Side-chain requirements of a nanobody against a Vibrio parahaemolyticus Arm DNA-binding domain

The surface covered by the binder is formed by β-strands and a neighbouring helix of the target, an Arm DNA-binding domain-containing protein from Vibrio parahaemolyticus. Aromatic and aliphatic side chains make up much of it, with glutamates spaced along the helix. The binder is a nanobody (VHH) of 115 residues. All structures and binding outcomes described here are computed predictions, and none comes from an experiment.

Target sequence: MTITERALKSKNNFPTDKPHQDLADGGGLLARFYKSGKISFCYRFRWQGKQAILTIGTYPQVSLKEAREVHREAKKMLARENEHPLLCTMEQA

Starting nanobody sequence: QVQLQESGGGLVQAGGSLRLSCAASGSISRALLSTWYRQAPGKQREWVATMFRDGKIYYASSVEGRFTLSRDNAKNTVYLQMNSLKPEDTAVYYCNLIGVRANYWGQGTQVTVSS

The predicted pose of the binder on its target:
Amino acid sequence: MTITERALKSKNNFPTDKPHQDLADGGGLLARFYKSGKISFCYRFRWQGKQAILTIGTYPQVSLKEAREVHREAKKMLARENEHPLLCTMEQA
Amino acid sequence: QVQLQESGGGLVQAGGSLRLSCAASGSISRALLSTWYRQAPGKQREWVATMFRDGKIYYASSVEGRFTLSRDNAKNTVYLQMNSLKPEDTAVYYCNLIGVRANYWGQGTQVTVSS
Repeated sequence: MTITERALKSKNNFPTDKPHQDLADGGGLLARFYKSGKISFCYRFRWQGKQAILTIGTYPQVSLKEAREVHREAKKMLARENEHPLLCTMEQA
Repeated sequence: QVQLQESGGGLVQAGGSLRLSCAASGSISRALLSTWYRQAPGKQREWVATMFRDGKIYYASSVEGRFTLSRDNAKNTVYLQMNSLKPEDTAVYYCNLIGVRANYWGQGTQVTVSS
């Protein structure tokens, strides 16, 4: 299941007992929907055996397309559990 | 369009320190990724360190504990403090900023570490 613009623009039913709810786009990219109505794009990954998460940016200032581009670059750099450092070579978009 | 200029490279003895600067011609406050890469002669470009917009910083295992990435938004400058330098750190170091709809590269600065 991937993130759609419709999902980002809608204020869906959100459980009031959770601080946020996540919608996955694959590869560790997710949209995090906060109780306040804020939507952040986050990258969840494993780093040195621990779960890590970082924030890419906030929708709509950062678009879905841009979040996917940043995720692609971050994944090249940070996919440490299974990837050789050579795969961190920077390629022009 | 933002232009990046690296500086601070040079020749240093093993065990020494250098601080690289990446000065931007415009605001870097919107940068989503601030990254240093390096490339030694005859080798592929290697990732060194990245700062994300939320301030989290990740380092390649080869430099962790020795290098420190930092950023000064007021000066539109990204820094790489390099301590305990080794001959294997010899390379051209490149600054890269990825922002909204933009991907900027510097021209590189040479770092040479003698034994």

Residues are numbered sequentially along each chain, not by an antibody scheme. Each trial is compared with the reference, the best design up to that point, which is initially the starting nanobody. Substitutions are always in the binder.

Trial 1. Asn96His, in CDR3, leaves predicted affinity about the same. Neither asparagine nor histidine makes a steady contact with the target. Elsewhere, binder Ser61 gains hydrogen bonds to target Glu81 and binder Asp54 meets target Leu54, while binder Lys56 loses its hydrogen bond to the backbone of target Ile53. The reference is unchanged.

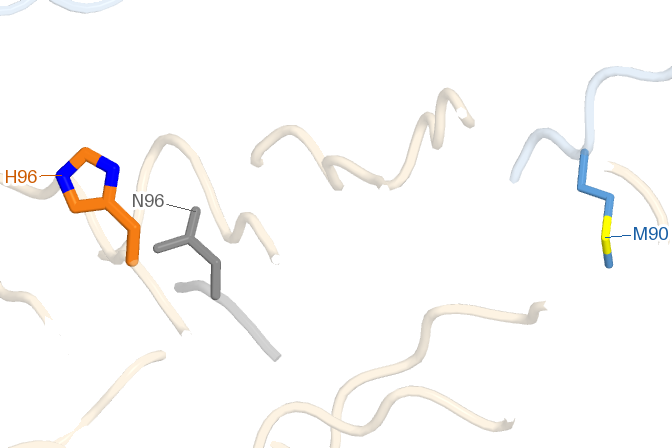
Asn96His near target Met90, with the old side chain in gray, the new one in orange and target residues in blue, as in all close-ups. Throughout, dashed lines are the polar contacts of just the one model drawn; the text goes by what most predictions agree on, which may be fewer bonds.

Trial 2. Lys56Arg, in CDR2, gives a poorer predicted binder. Arginine keeps the hydrogen bond to the backbone of target Ile53 but loses lysine's packing against target Leu54, and binder Asp54 no longer rests on target Thr55. The Ser61 bonds to target Glu81 reappear without compensating. Since the charge is conserved, lysine's aliphatic stem probably fits here better than the broad guanidinium group, and lysine stays.

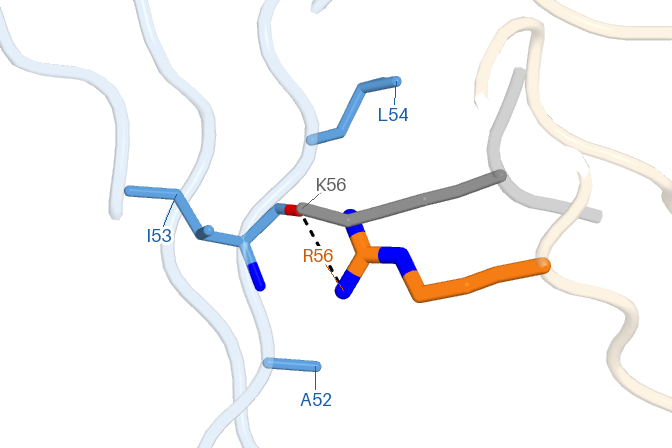
Lys56Arg beside target Ala52, Ile53 and Leu54.

Trial 3. Asp54Asn, in CDR2, is predicted to destabilize the complex severely. Aspartate lies against target Thr55 and hydrogen-bonds to its backbone, whereas the variant cannot be placed reliably on the target. The two side chains are nearly the same size, which suggests that the carboxylate's charge, or its strength as a hydrogen-bond acceptor, matters. Aspartate is retained.

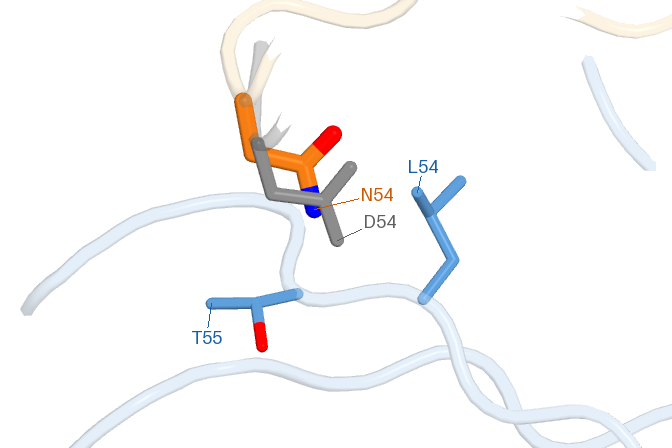
Asp54Asn with target Leu54 and Thr55.

Trial 4. With Phe52Tyr, also in CDR2, predicted affinity falls sharply. Phenylalanine sits between strand and helix, against target Leu54 and Ala74, and no dependable binding mode remains after the change. The added hydroxyl may find neither room nor a polar partner in this nonpolar recess. The substitution is discarded.

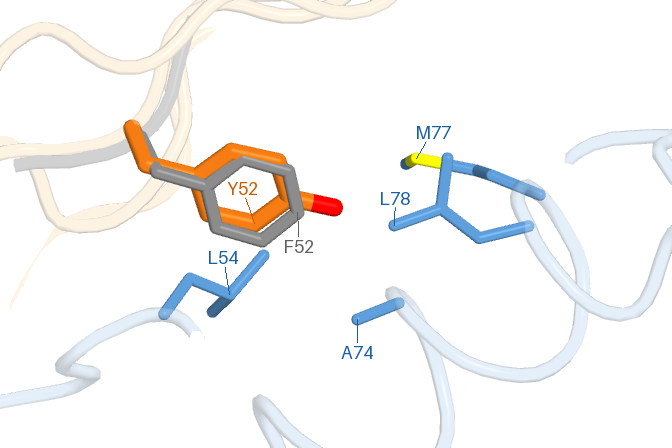
Phe52Tyr laid onto the reference pose, among target Leu54, Ala74, Met77 and Leu78.

Trial 5. Tyr58Val, in CDR2, makes a far poorer predicted binder. The tyrosine ring covers a hydrophobic cluster of target Phe45, Trp47, Leu54 and Leu78. Valine is presumably unable to span it, and the position of the nanobody becomes uncertain. Tyrosine stays.

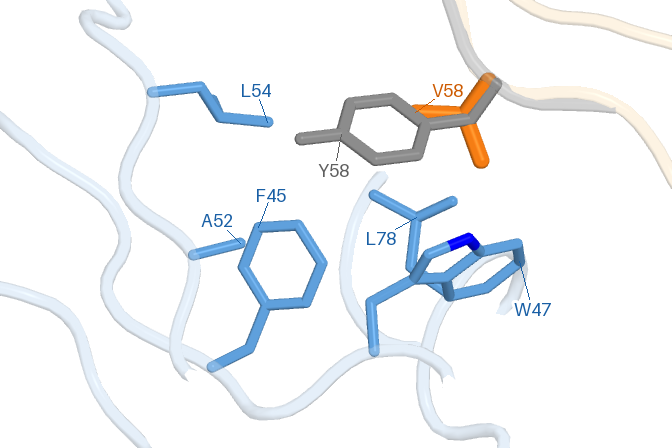
Tyr58Val laid onto the reference pose, facing target Phe45, Trp47, Leu54 and Leu78.

Trial 6. Leu32Ile, in CDR1, has no appreciable effect on predicted affinity. Leucine touches target Val70, and isoleucine adds target Leu54 and Ile56, but the nanobody shifts. Binder Leu33 moves from target Val70 to Leu54 and Ala74, binder Phe52 trades target Ala74 for Phe45, and binder Asp54 loses its hydrogen bond to the target backbone. Gains and losses appear to cancel, and the reference stands.

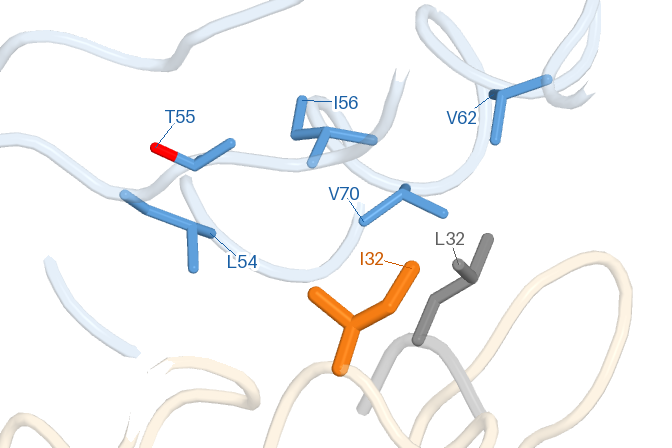
Leu32Ile with target Leu54, Ile56, Val62 and Val70.

Trial 7. Leu32Thr and Leu33Asn in CDR1, together with Asn103Ser in CDR3, are predicted to destabilize the complex greatly, leaving no credible arrangement of the two proteins. In the reference both leucines lie against target Val70, while Asn103 has no lasting contact. Putting small polar residues over a nonpolar part of the helix is the likely cause, although the effects cannot be separated. None is kept.

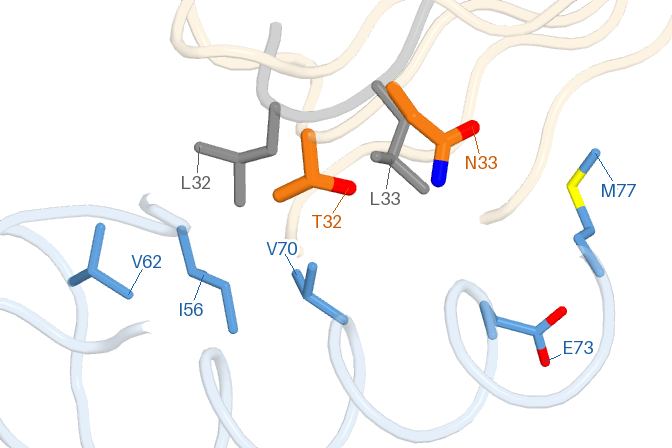
Leu32Thr and Leu33Asn near target Ile56, Val62, Val70, Glu73 and Met77.

Trial 8. Under Tyr58Leu, predicted affinity falls steeply. Leucine is larger than valine and strongly hydrophobic, yet it too yields no well-defined complex. Hydrophobicity alone thus seems unable to replace a flat ring against target Phe45 and Trp47, and the reference keeps its tyrosine.

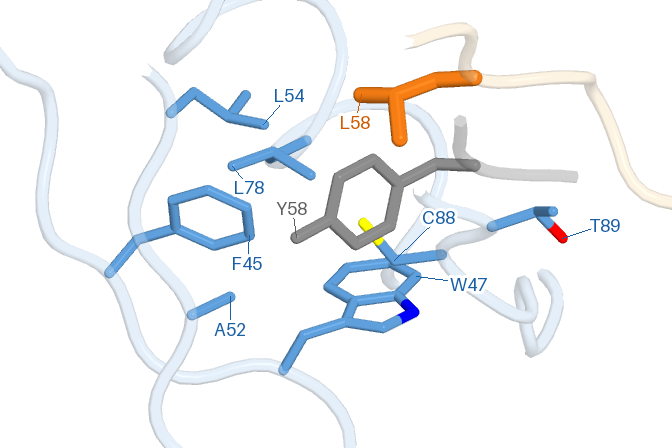
Tyr58Leu with target Phe45, Trp47, Leu54 and Leu78.

Trial 9. Thr35Ile in CDR1, Tyr58Val in CDR2 and Arg101Asn in CDR3 together give a much poorer predicted binder, with no reliable placement. In the reference, Thr35 contacts target Met77 and Arg101 only grazes target Glu66. Because Tyr58Val alone has a similar effect, the trial says little about its companions beyond their failure to rescue it. The set is dropped.

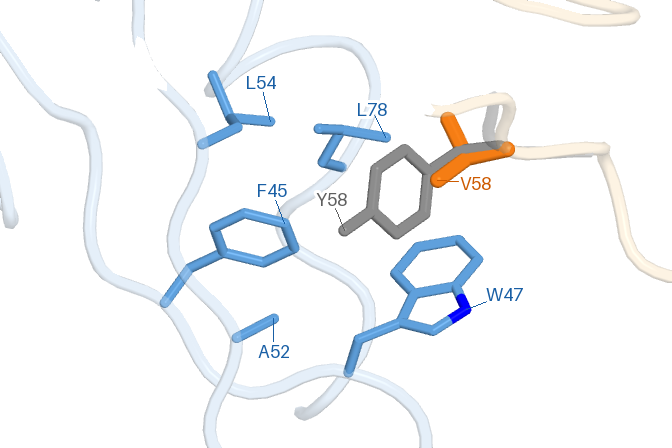
Tyr58Val laid onto the reference pose, beside target Phe45, Trp47, Leu54 and Leu78.

Trial 10. Tyr58Gln is predicted to destabilize the complex markedly. Glutamine offers length and hydrogen-bonding groups but little nonpolar surface for the target cluster that tyrosine covers, and the binding mode is left unresolved. A polar tip apparently cannot stand in for the ring, so tyrosine remains.

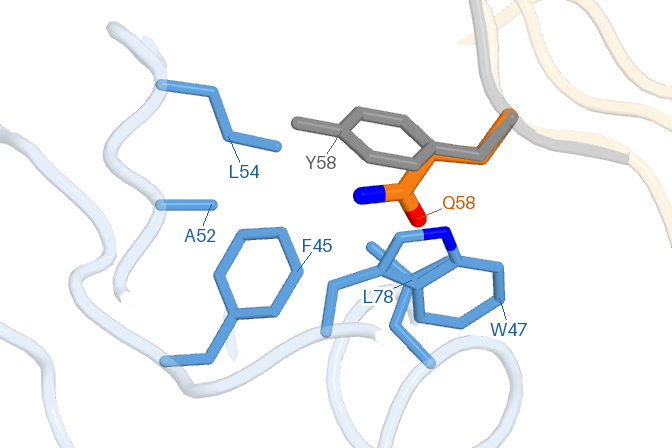
Tyr58Gln laid onto the reference pose, with target Phe45, Trp47, Leu54 and Leu78.

Trial 11. Asn103Gln, in CDR3, is neither a better nor a poorer predicted binder. Neither amide engages the target consistently. Hydrogen bonds between binder Ser61 and target Glu81 form once more, again without a gain, so they seem to contribute little. The reference is unchanged.

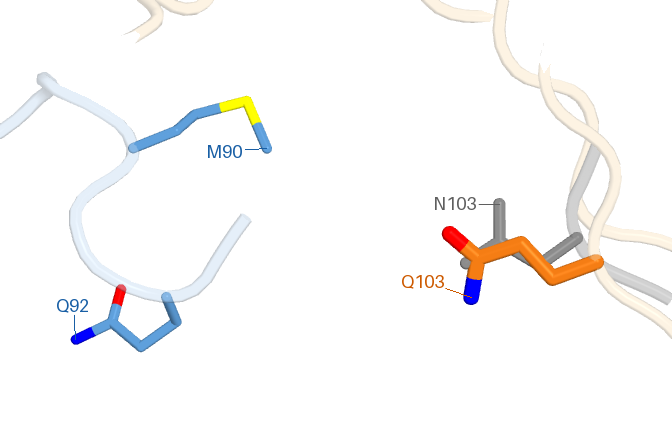
Asn103Gln near target Met90 and Gln92.

Trial 12. Tyr58Ile lowers predicted affinity drastically. Tyrosine's packing on the target's hydrophobic cluster again gives way to an uncertain complex, and the substitution is rejected. Valine, leucine, glutamine and isoleucine all lack an aromatic ring, which is the simplest explanation for their shared outcome.

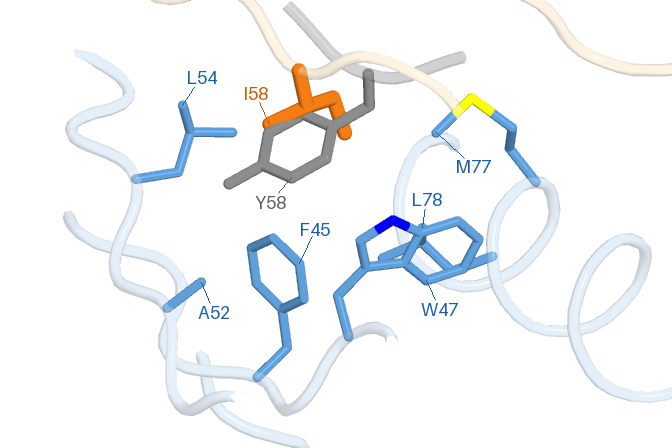
Tyr58Ile among target Phe45, Trp47, Leu54, Met77 and Leu78.

Trial 13. Leu33Lys in CDR1, with Thr50Glu and Phe52His in CDR2, produces a far poorer predicted binder that has no trustworthy orientation. The original residues contact target Val70, Met77, and Leu54 with Ala74, respectively. Burying charged or polar groups against these nonpolar partners would cost hydration with little return, though no single substitution can be blamed. None is carried forward.

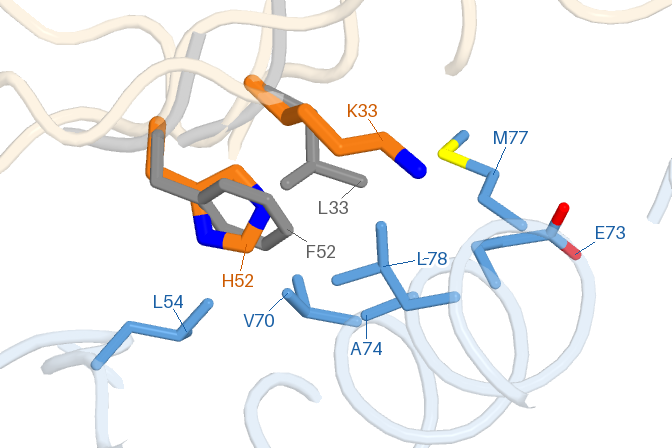
Phe52His and Leu33Lys laid onto the reference pose, with target Leu54, Val70, Glu73, Ala74 and Met77.

Trial 14. With Leu32Tyr in CDR1, Thr50Val in CDR2 and Ile98Leu in CDR3, predicted affinity rises. Tyr32 keeps target Val70 and extends to Val62, while Leu98 keeps target Glu73 and adds Val70. Val50 meets target Met77 as threonine did, with a methyl in place of the hydroxyl. Binder Trp47 gains a hydrogen bond to the backbone of that methionine, and binder Thr35 loses contact with it. Fuller nonpolar coverage plausibly explains the gain, but the credit belongs to the set, which becomes the reference.

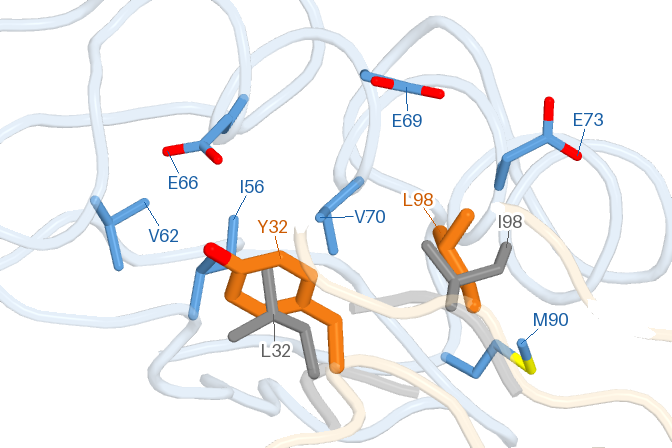
Leu32Tyr and Ile98Leu with target Ile56, Val62, Glu66, Val70 and Glu73.

Trial 15. Asp54His and Lys56Leu in CDR2, combined with Val100Tyr in CDR3, are predicted to destabilize the complex. His54 rests on target Thr55 without aspartate's hydrogen bond to the backbone. Leu56 preserves contact with target Leu54, and Tyr100 lies against target Glu66, which valine scarcely reached. The lost hydrogen bond is a reasonable suspect in view of trial 3, but it is not isolated here. The trial 14 design remains the reference.

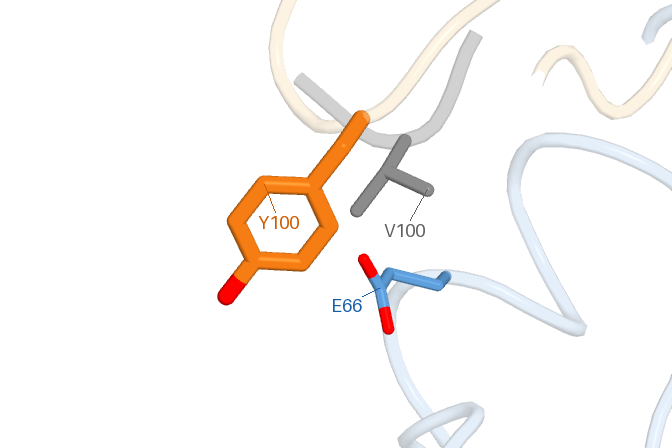
Val100Tyr beside target Glu66.

Trial 16. Leu33Ile, in CDR1, yields a better predicted binder. Leucine contacts target Val70 and Glu73 in the reference, whereas isoleucine contacts Val70 and Met77. The β-branched isomer appears to direct the same nonpolar bulk toward a more suitable partner on the helix. It is adopted into the reference.

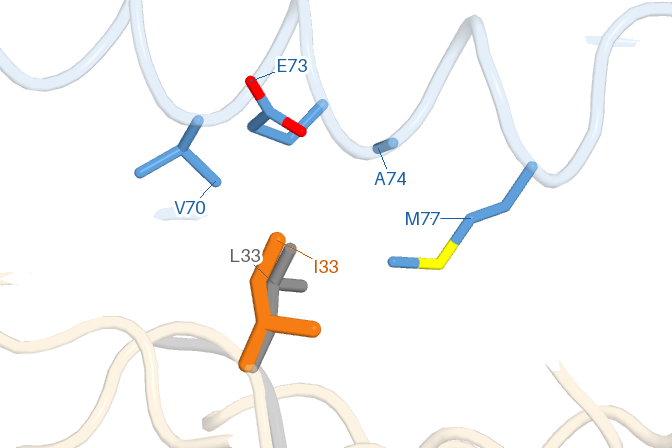
Leu33Ile against target Val70, Glu73, Ala74 and Met77.

Trial 17. Leu98Tyr, in CDR3, is predicted to stabilize the complex. Tyrosine has the same partners as leucine, target Val70 and Glu73, and binder Tyr58 loses its contact with target Leu54, so the contacts do not explain the gain. A broader ring may simply cover this part of the helix more closely. The substitution is kept.

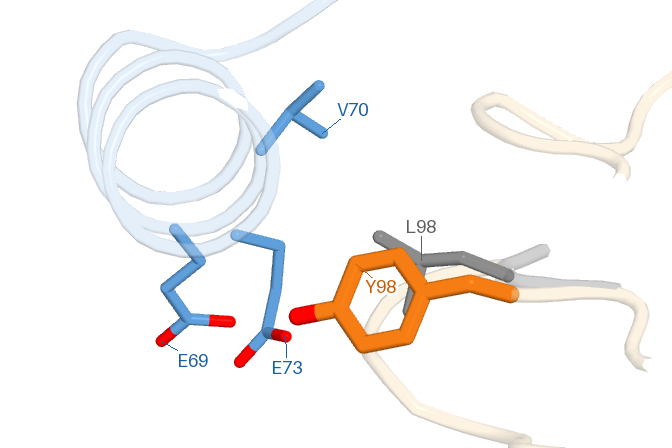
Leu98Tyr with target Glu69, Val70 and Glu73.

The trial 17 design is the best overall. It differs from the start by Leu32Tyr, Leu33Ile, Thr50Val and Ile98Tyr, and is a far better predicted binder with a confidently modelled interface.

Final nanobody sequence: QVQLQESGGGLVQAGGSLRLSCAASGSISRAYISTWYRQAPGKQREWVAVMFRDGKIYYASSVEGRFTLSRDNAKNTVYLQMNSLKPEDTAVYYCNLYGVRANYWGQGTQVTVSS

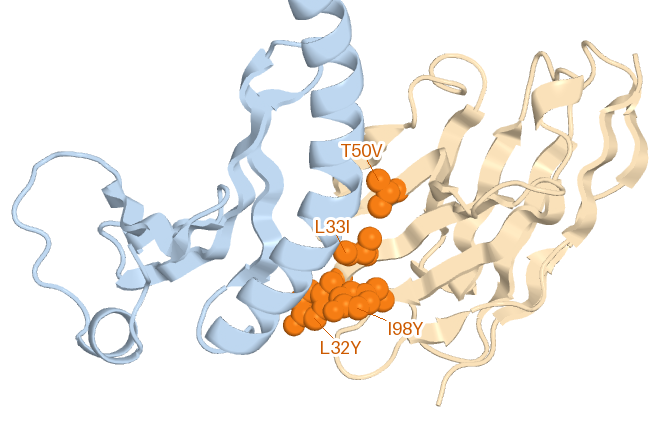
The final complex, with the target in pale blue, the binder in pale orange and the side chains that differ from the start as orange spheres.

On the strand side of this target, the predictions favor conserving CDR2's anchoring residues. Binder Tyr58 supplies an aromatic ring for target Phe45, Trp47 and Leu78, and Phe52 an unsubstituted ring for target Leu54, Ala74 and Leu78. Asp54 presents a carboxylate to the backbone of target Thr55, while Lys56 lies along target Ile53 and Leu54. The framework also takes part, through binder Trp47 against target Trp47, Met77 and Leu78 and a hydrogen bond from binder Glu64 to target Gln48, though neither position is varied.

Along the helix, the predictions favor well-shaped nonpolar and aromatic side chains around target Val70 and Met77. Binder Ile33 and Tyr98 each have individual support, whereas Tyr32 and Val50 are supported only as part of a set. In the final model Tyr32 covers target Ile56, Val62 and Val70 and hydrogen-bonds to Glu66. The changes to avoid are non-aromatic residues at binder position 58, a hydroxyl on the ring at 52, loss of the carboxylate at 54, arginine at 56 and, on the evidence of combined substitutions, small polar or charged residues at 32, 33 and 50. The changes tried singly at 96 and 103, which have no steady contact with the target, offer no predicted benefit.